Engineer: The target is dihydrofolate reductase from Flammeovirgaceae.

Target sequence: MVISMIAAVSENNIIGQDNKLVWNLPTDTQYYKDTVRNKTIIMGRKTAESPDMFFSKKRNILITRKENYQKENFEVTSGLEEALKLTDDNEEVIITGGGQIYKMGMEVADRLYITRVHTEIEGDTSFPMIDPKIWKVTSERKLEANEKNEYSFSFLIYERI

Starting minibinder: PPRLENLSPEDQATLRRQARAWAAGEPYSFTVAIEIAPKYYDAPDFEDVSDRDMDDAFRAFAQ

Predicted complex (target, then binder):
């Protein structure tokens, strides 16, 4: 099993504000969809409740501490360990957020799909520090801002050393 | 407001170990700490405990 995380992150490590994205990057949105479409994905309750939630065709697993919580099209679990036990040893599972779930996942993840958005922005939710002693960049592709994508950004793939 | 009475002695000891490691700049487990923090803050979920709340809890338990 490969445990991955996927996030779009500003230069100052912001991933959102008020449970919403703080930019509009259609090219990154499509990259996200293509990456997760056929994977088991794991997320926190607030991410699952987002109006912009994109469902995987495989499995959608939700982590919450709320008792008796149910949500259509999700398998509900009480924590990351329980969520990971539902996955097959031969698959890639992708953690899709939010901030506290990424922090839990950083302890066990093998791969990071990071879209580094080349701006600094104010927000209330951050991505955990990517320690360069633990993580190395294995792929990088920079895209310039254009009429559709508000900022320039880089698609990065990190692998645990 | 935090509620120490919501935590068992075992949970208090666990959070204190993580908080002291955090304060010392030593390895600690965020997962272990965040599993306890919603009870301490009487919060319904992980994401209802903010980054500031976690920092406050670590400072309080590192004493």
């Amino acid at each position: 099993m490969v445990i991955s995380m996927i996030a779009a992150v500003s230069e100052n490590n912001i991933i959102g504000q008020d449970n919403k994205l703080v930019w509009n990057l259609p090219t990154d949105t499509q990259y996200y969809k293509d990456t997760v479409r056929n994977k088991t994905i794991i997320m926190g309750r607030k991410t699952a409740e987002s109006p912009d939630m994109f469902f995987s065709k495989k499995r959608n697993i939700l982590i919450t501490r709320k008792e008796n919580y149910q949500k259509e099209n999700f398998e509900v679990t009480s924590g990351l360990e329980e969520a990971l036990k539902l996955t097959d040893d031969n698959e890639e599972v992708i953690i899709t957020g939010g901030g506290q779930i990424y922090k839990m996942g950083m302890e066990v993840a093998d791969r990071l799909y990071i879209t580094r958005v080349h701006t600094e922005i104010e927000g209330d939710t951050s991505f955990p520090m990517i320690d360069p002693k633990i993580w190395k960049v294995t792929s990088e592709r920079k895209l310039e801002a254009n009429e559709k994508n508000e900022y320039s950004f880089s698609f990065l793939i990190y692998e645990r050393i | 407001p935090p509620r120490l009475e919501n935590l068992s002695p075992e949970d208090q000891a666990t959070l204190r170990r993580q908080a002291r490691a955090w304060a010392a700049g030593e390895p600690y487990s965020f997962t272990v700490a965040i599993e306890i923090a919603p009870k301490y803050y009487d919060a319904p979920d992980f994401e209802d405990v903010s980054d500031r709340d976690m920092d406050d809890a670590f400072r309080a338990f590192a004493q």

Analyst: Every structure and binding outcome here is a prediction from modelled complexes, not a measurement.

Engineer: Is p.Phe30Leu/p.Asp51Asn good or bad for binding?

Analyst: Very bad, by prediction. In the starting design, binder Phe30 rests against target Lys103 and Met104, while binder Asp51 forms a salt bridge with Lys103 and hydrogen-bonds to target Gln100 and Ser126. The variant has no reliable placement on the target. Losing the ring, the charge or both could be responsible.

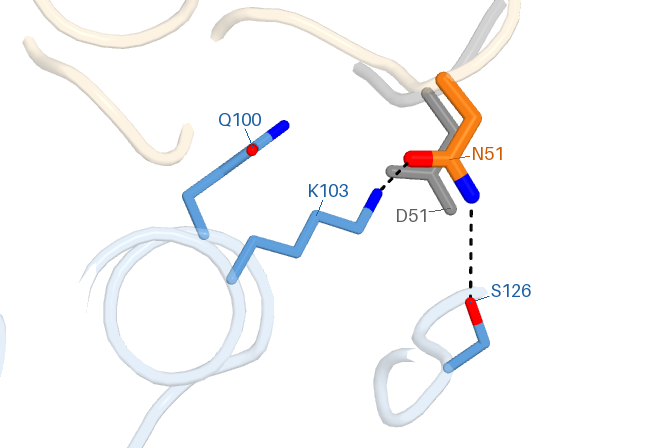
The p.Asp51Asn site beside target Gln100, Lys103 and Ser126, with the old side chain gray, the new one orange and target residues blue. These views use one predicted model apiece and draw its polar contacts as dashes; the text follows the consensus of the predictions, so the two can differ.

Engineer: Does p.Phe30Val/p.Glu47Trp make the binder stickier?

Analyst: No, it is predicted to be far less sticky. Glu47, in a binder loop, hydrogen-bonds to the backbone of target Arg45 and Lys46. Tryptophan is bulky and has no carboxylate to accept those bonds, while valine offers less surface than Phe30. No convincing complex emerges, so these explanations remain inferences.

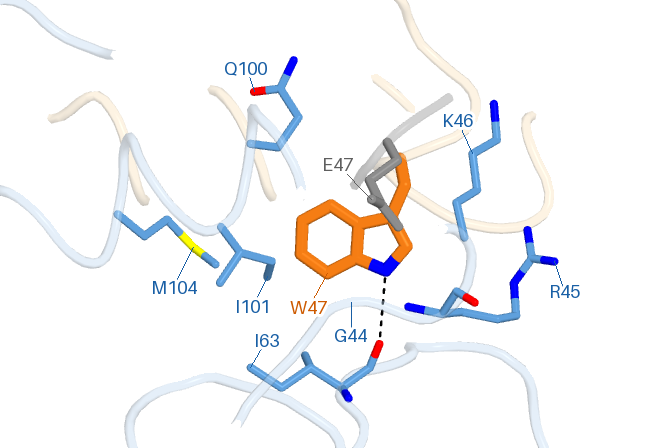
The p.Glu47Trp site with target Gly44, Arg45, Lys46 and Gln100.

Engineer: Would you tag p.Phe46Asp/p.Glu47Met better, worse or a tie?

Analyst: Much worse in the prediction, with no trustworthy bound arrangement. Binder Phe46 lies against target Ile63 and Arg65. The mutations put a charge at that greasy contact and remove one from its hydrogen-bonding neighbour, plausibly mismatching both sites.

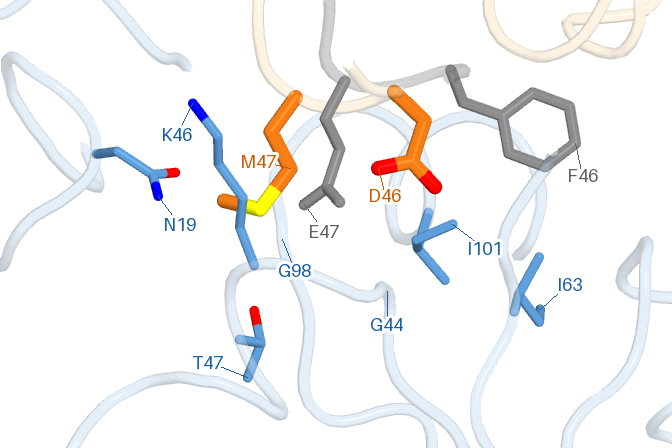
The p.Phe46Asp/p.Glu47Met sites with target Gly44, Lys46, Ile63 and Ile101.

Engineer: Does p.Phe30Tyr/p.Ile34Leu enhance affinity, reduce it or leave it unchanged?

Analyst: It enhances predicted affinity and becomes the current lead. Both positions are in the binder's second helix. Tyr30 gives up target Met104 but keeps Lys103, and now touches and hydrogen-bonds to Gln100. Leu34 adds Gln100 to isoleucine's contact with Met104, and binder Thr31 also reaches Met104. Fuller coverage of this target helix may help, though neither mutation can take sole credit.

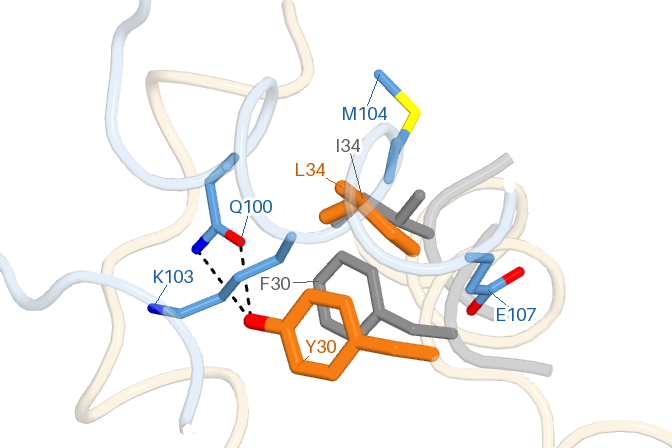
The p.Phe30Tyr/p.Ile34Leu sites with target Gln100, Lys103, Met104 and Glu107.

Engineer: Is p.Glu35Tyr/p.Asp48Ile good or bad?

Analyst: The models say very bad. Binder Glu35 only grazes target Arg65, whereas Tyr35 reaches target Gly79 and Met104 and hydrogen-bonds to the Leu80 backbone. But binder Asp48 has salt bridges to target Arg45 and Lys46, and isoleucine merely brushes Lys46. The lost charge pairing probably outweighs the new contacts.

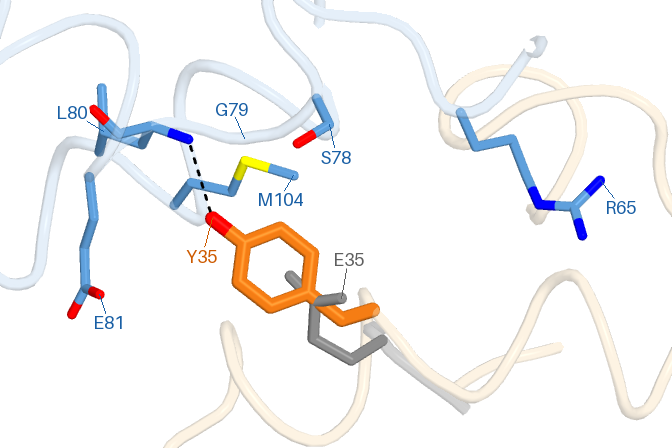
The p.Glu35Tyr site with target Arg65, Gly79, Leu80 and Met104.

Engineer: Is the binder stickier with p.Tyr30Asn/p.Asp48Gly?

Analyst: No, far less sticky, as modelled. Binder Asn30 keeps target Lys103 and the backbone bond to Glu107 but loses Gln100. Gly48 has no side chain to replace the salt bridges and makes no lasting contact. That again points to the acid at 48, although the lost ring may also matter.

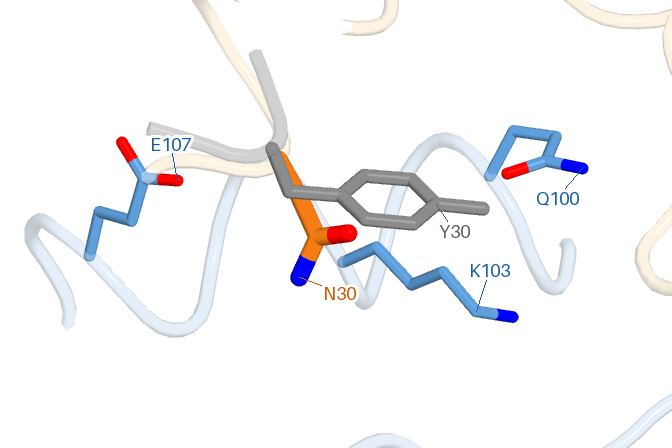
The p.Tyr30Asn site with target Gln100, Lys103 and Glu107.

Engineer: Better, worse or a tie for p.Phe46Tyr/p.Phe58Leu?

Analyst: A predicted tie, so the current lead stays. Binder Tyr46 keeps target Ile63 and Arg65, adds Thr64 and hydrogen-bonds to the Ser78 backbone. Losses elsewhere, including binder Asp47's position being less tethered when its glutamate drops a backbone bond to target Lys46, may offset that. Binder position 58 has no stable target contact with either residue.

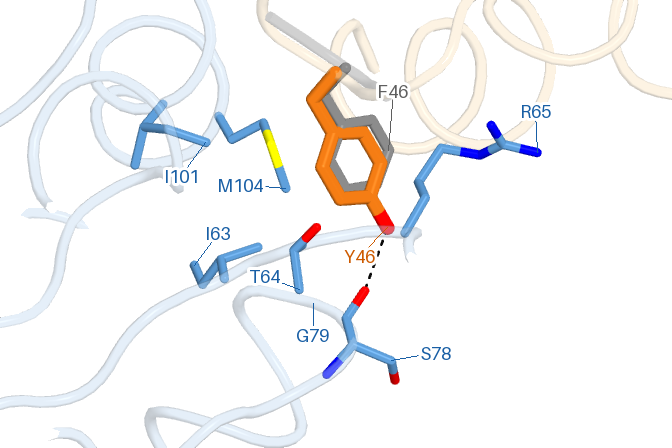
The p.Phe46Tyr site with target Ile63, Thr64, Arg65 and Ser78.

Engineer: How would you categorise p.Pro44Asp/p.Glu47Met/p.Asp51Asn for affinity?

Analyst: As strongly affinity-reducing in the prediction, with no dependable docking. Binder Pro44 only skims target Arg65 and Lys66. An acid beside them seems chemically reasonable, but the variant also removes the carboxylates at binder 47 and 51, so the effect of Asp44 itself is unknown.

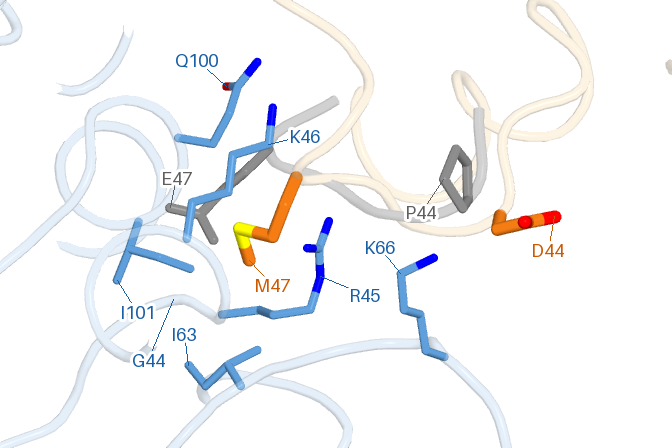
The p.Pro44Asp/p.Glu47Met sites with target Arg45, Lys46 and Lys66.

Engineer: Good or bad for binding: p.Tyr30Phe/p.Pro38Met/p.Phe46Trp?

Analyst: Good, by prediction, and this is now the current lead. Binder Trp46 retains target Ile63 and Arg65 and extends to Thr64, Gly79, Ile101 and Met104. Met38 leans on Arg65, where proline had no regular contact. Restoring Phe30 trades Gln100 for Met104. The larger ring at 46 filling a partly hydrophobic hollow is a likely contributor, but this step doesn't isolate it.

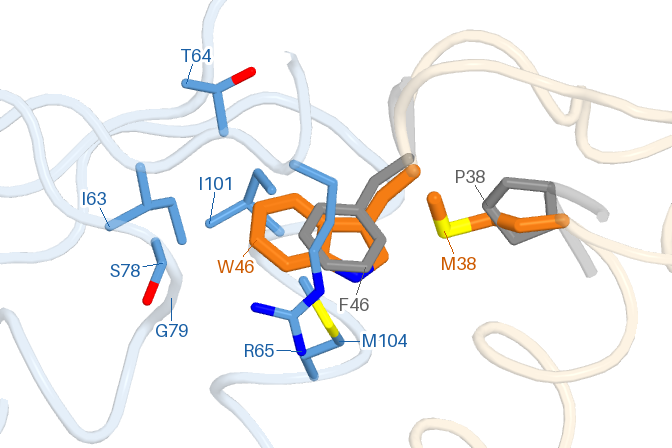
The p.Pro38Met/p.Phe46Trp sites with target Ile63, Arg65, Gly79, Ile101 and Met104.

Engineer: Does p.Ser29Asn/p.Phe30Tyr/p.Leu34Phe make it stickier?

Analyst: No, it is expected to be much less sticky. Binder Asn29 loses serine's faint contact with target Glu107. Tyr30 and Phe34 both turn to target Gln100 and leave Met104, as does binder Thr31, and the backbone bond from position 30 to Glu107 disappears. Tyr30 appears in an earlier lead, so perhaps the trouble is a second ring nearby, pushing the helix off Met104.

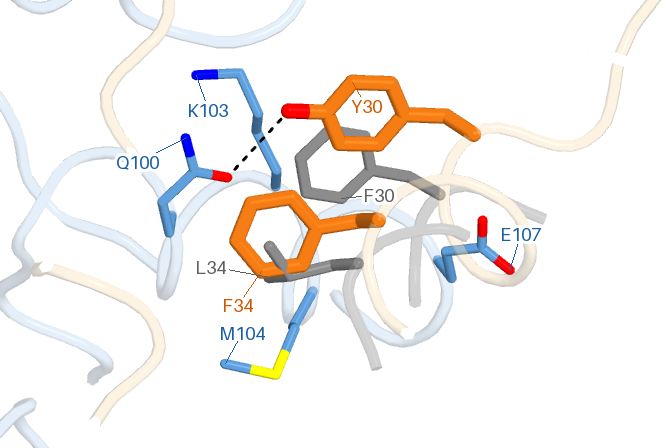
The p.Phe30Tyr/p.Leu34Phe sites with target Gln100, Lys103, Met104 and Glu107.

Engineer: Which tag fits p.Phe30Leu/p.Glu47Arg: better, worse or tie?

Analyst: Worse by a wide predicted margin, and the binder's placement is uncertain. Arginine at binder 47 cannot accept glutamate's hydrogen bonds, and it brings positive charge near target Arg45 and Lys46. Leucine also removes the ring lying against target Lys103 and Met104, so the blame can't be divided.

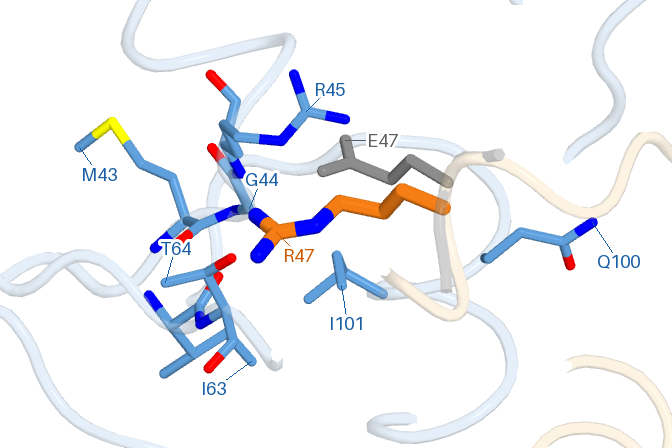
The p.Glu47Arg variant laid onto the earlier design's pose, with target Gly44, Arg45, Ile63 and Gln100.

Engineer: Is p.Phe30Leu/p.Asp45Leu/p.Asp48Lys affinity-enhancing, reducing or neutral?

Analyst: Sharply reducing, as computed, with no credible complex. Binder Asp45 forms a salt bridge with target Arg45 and hydrogen-bonds to Thr64 and the Arg65 backbone, which a leucine side chain cannot do. Lysine at binder 48 would face the positive target Arg45 and Lys46. Repulsion probably compounds the lost bonds and the missing ring at 30.

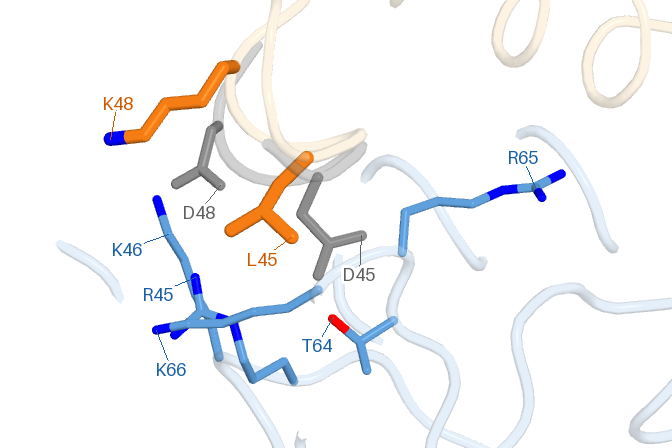
The p.Asp45Leu/p.Asp48Lys sites with target Arg45, Lys46, Thr64 and Arg65.

Engineer: Is p.Pro44Leu/p.Asp45Arg good or bad?

Analyst: The prediction is very bad, and the binder finds no settled position. Since binder Pro44 hardly touches the target, the likelier cause is the charge reversal at binder 45, which gives up aspartate's bonds and sets arginine among target Arg45, Arg65 and Lys66.

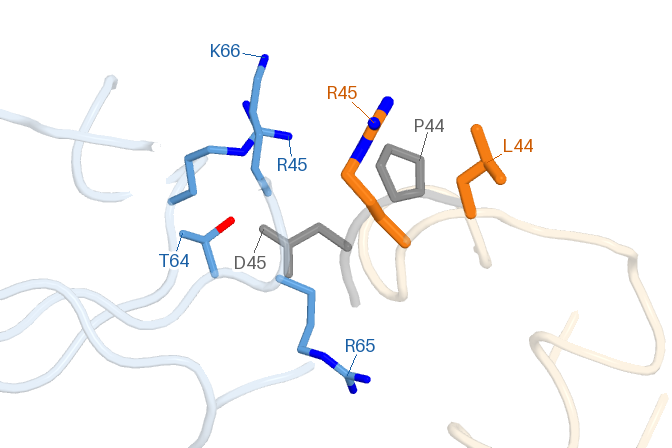
The p.Pro44Leu/p.Asp45Arg sites with target Arg45, Thr64, Arg65 and Lys66.

Engineer: Would p.Ser29Arg/p.Phe30Tyr/p.Asp51Arg be stickier?

Analyst: No, far less sticky in the models. Binder Arg29, like serine, only brushes target Glu107, and Tyr30 exchanges Met104 for a hydrogen bond to Gln100. Arg51, in the binder's third helix, keeps a bond to target Ser126 but loses Gln100 and the Lys103 salt bridge. Placing like charges together there is the probable main cost.

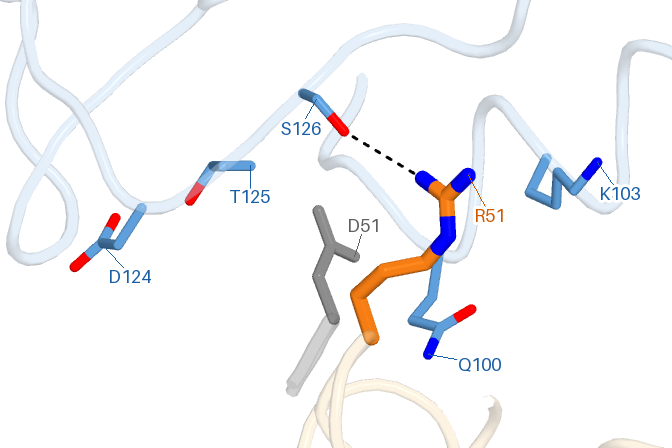
The p.Asp51Arg site with target Gln100, Lys103 and Ser126.

Engineer: Is p.Leu34Ile/p.Ala60Arg better, worse or a tie?

Analyst: Better, as predicted, making it the current lead. Binder Ile34 touches target Gln100 as well as Met104, the only one leucine reaches in the preceding lead. Binder Glu47 gains a bond to the target Gly98 backbone. Position 60 makes no consistent target contact before or after, so contacts can't explain any part Arg60 plays.

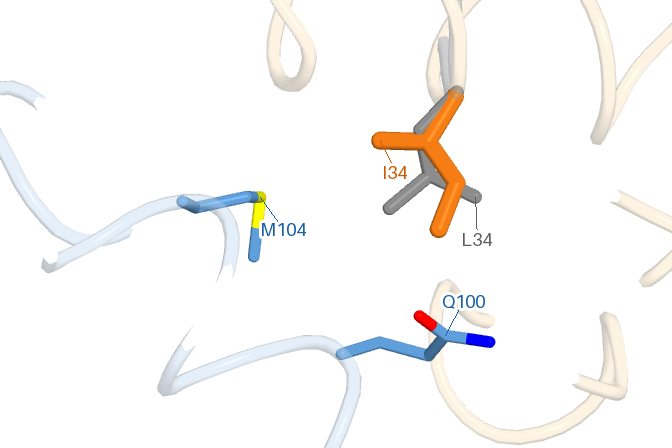
The p.Leu34Ile site with target Gln100 and Met104.

Engineer: Where does p.Pro44Ile/p.Glu47Asp fall: affinity-enhancing, reducing or neutral?

Analyst: Enhancing, by prediction, so it takes over as the current lead. Binder Ile44 rests on target Lys66, which proline only skims. Asp47 keeps its own backbone bond to target Lys46, but drops glutamate's other bonds to Arg45 and Lys46 and instead engages the backbone of Gly98, Gly99 and Gln100. That is the start of a target helix, where free backbone NH groups typically welcome a carboxylate. The shorter acid may fit there better, though Ile44 could share the credit.

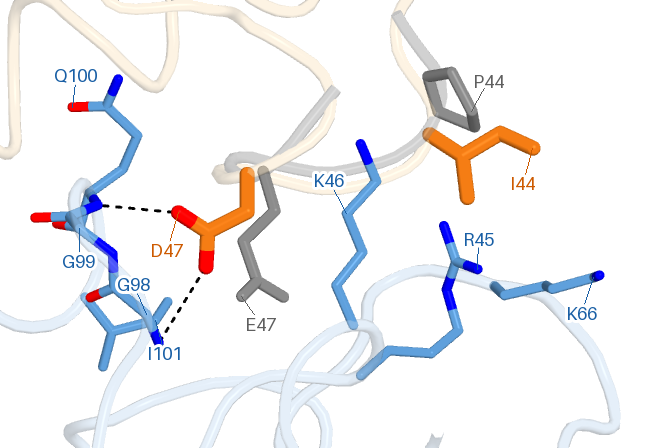
The p.Pro44Ile/p.Glu47Asp sites with target Lys46, Lys66, Gly98, Gly99 and Gln100.

Engineer: Good or bad for binding: p.Glu35Ser/p.Asp51Gln?

Analyst: Bad, in the prediction. In the current lead, binder Glu35 has a salt bridge with target Arg65, which serine loses. Gln51 touches target Thr125 and Ser126 and still bonds to the latter's backbone, but loses Gln100 and the Lys103 salt bridge. Neutral polar groups apparently don't replace this pair of acids.

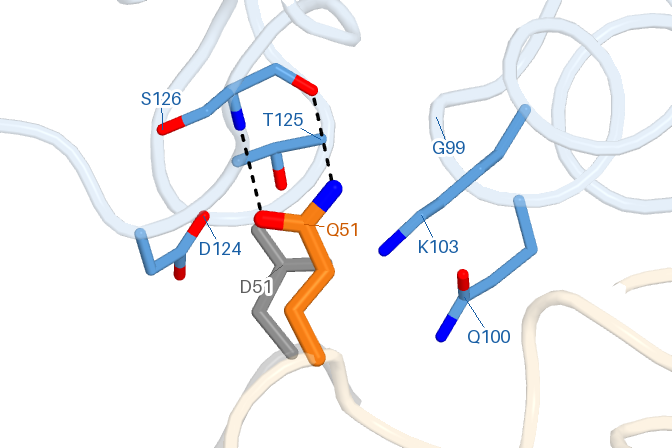
The p.Asp51Gln site with target Gln100, Lys103, Thr125 and Ser126.

Engineer: Which design comes out best overall?

Analyst: The current lead, which carries p.Pro38Met/p.Pro44Ile/p.Phe46Trp/p.Glu47Asp/p.Ala60Arg, with positions 30 and 34 back at their starting residues. It is predicted to bind far better than the start, with a confidently modelled interface.

Final sequence: PPRLENLSPEDQATLRRQARAWAAGEPYSFTVAIEIAMKYYDAIDWDDVSDRDMDDAFRRFAQ

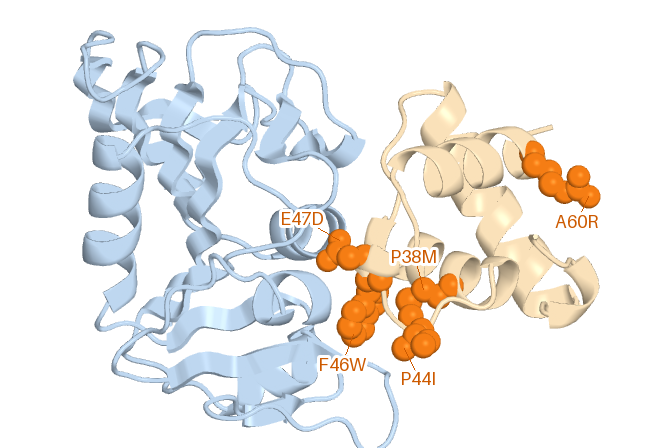
The whole final complex, with the target pale blue, the binder pale orange and side chains that differ from the start as orange spheres.

Engineer: What does this target want from a binder?

Analyst: The predictions favor acids around an aromatic anchor. Binder Asp45 and Asp48 pair with the target's Arg45 and Lys46 patch, Asp51 with Lys103 and Glu35 with Arg65, while Asp47 caps the helix starting at target Gly99. The anchor is a large ring at binder 46, tryptophan in the best design, among target Ile63, Ile101 and Met104.

Along the target helix from Gln100 to Glu107, they favor a ring at binder 30 and isoleucine or leucine at 34, with Thr31 hydrogen-bonding to Glu107. Binder Ile44 adds packing against target Lys66, and the Val49 backbone bonds to Gln100.

They disfavor neutral or positive replacements at binder 45, 47, 48 and 51, an acid at 46, non-aromatic residues at 30, and rings at both 30 and 34. Every step combines mutations, so these preferences are inferred from recurring patterns and contacts.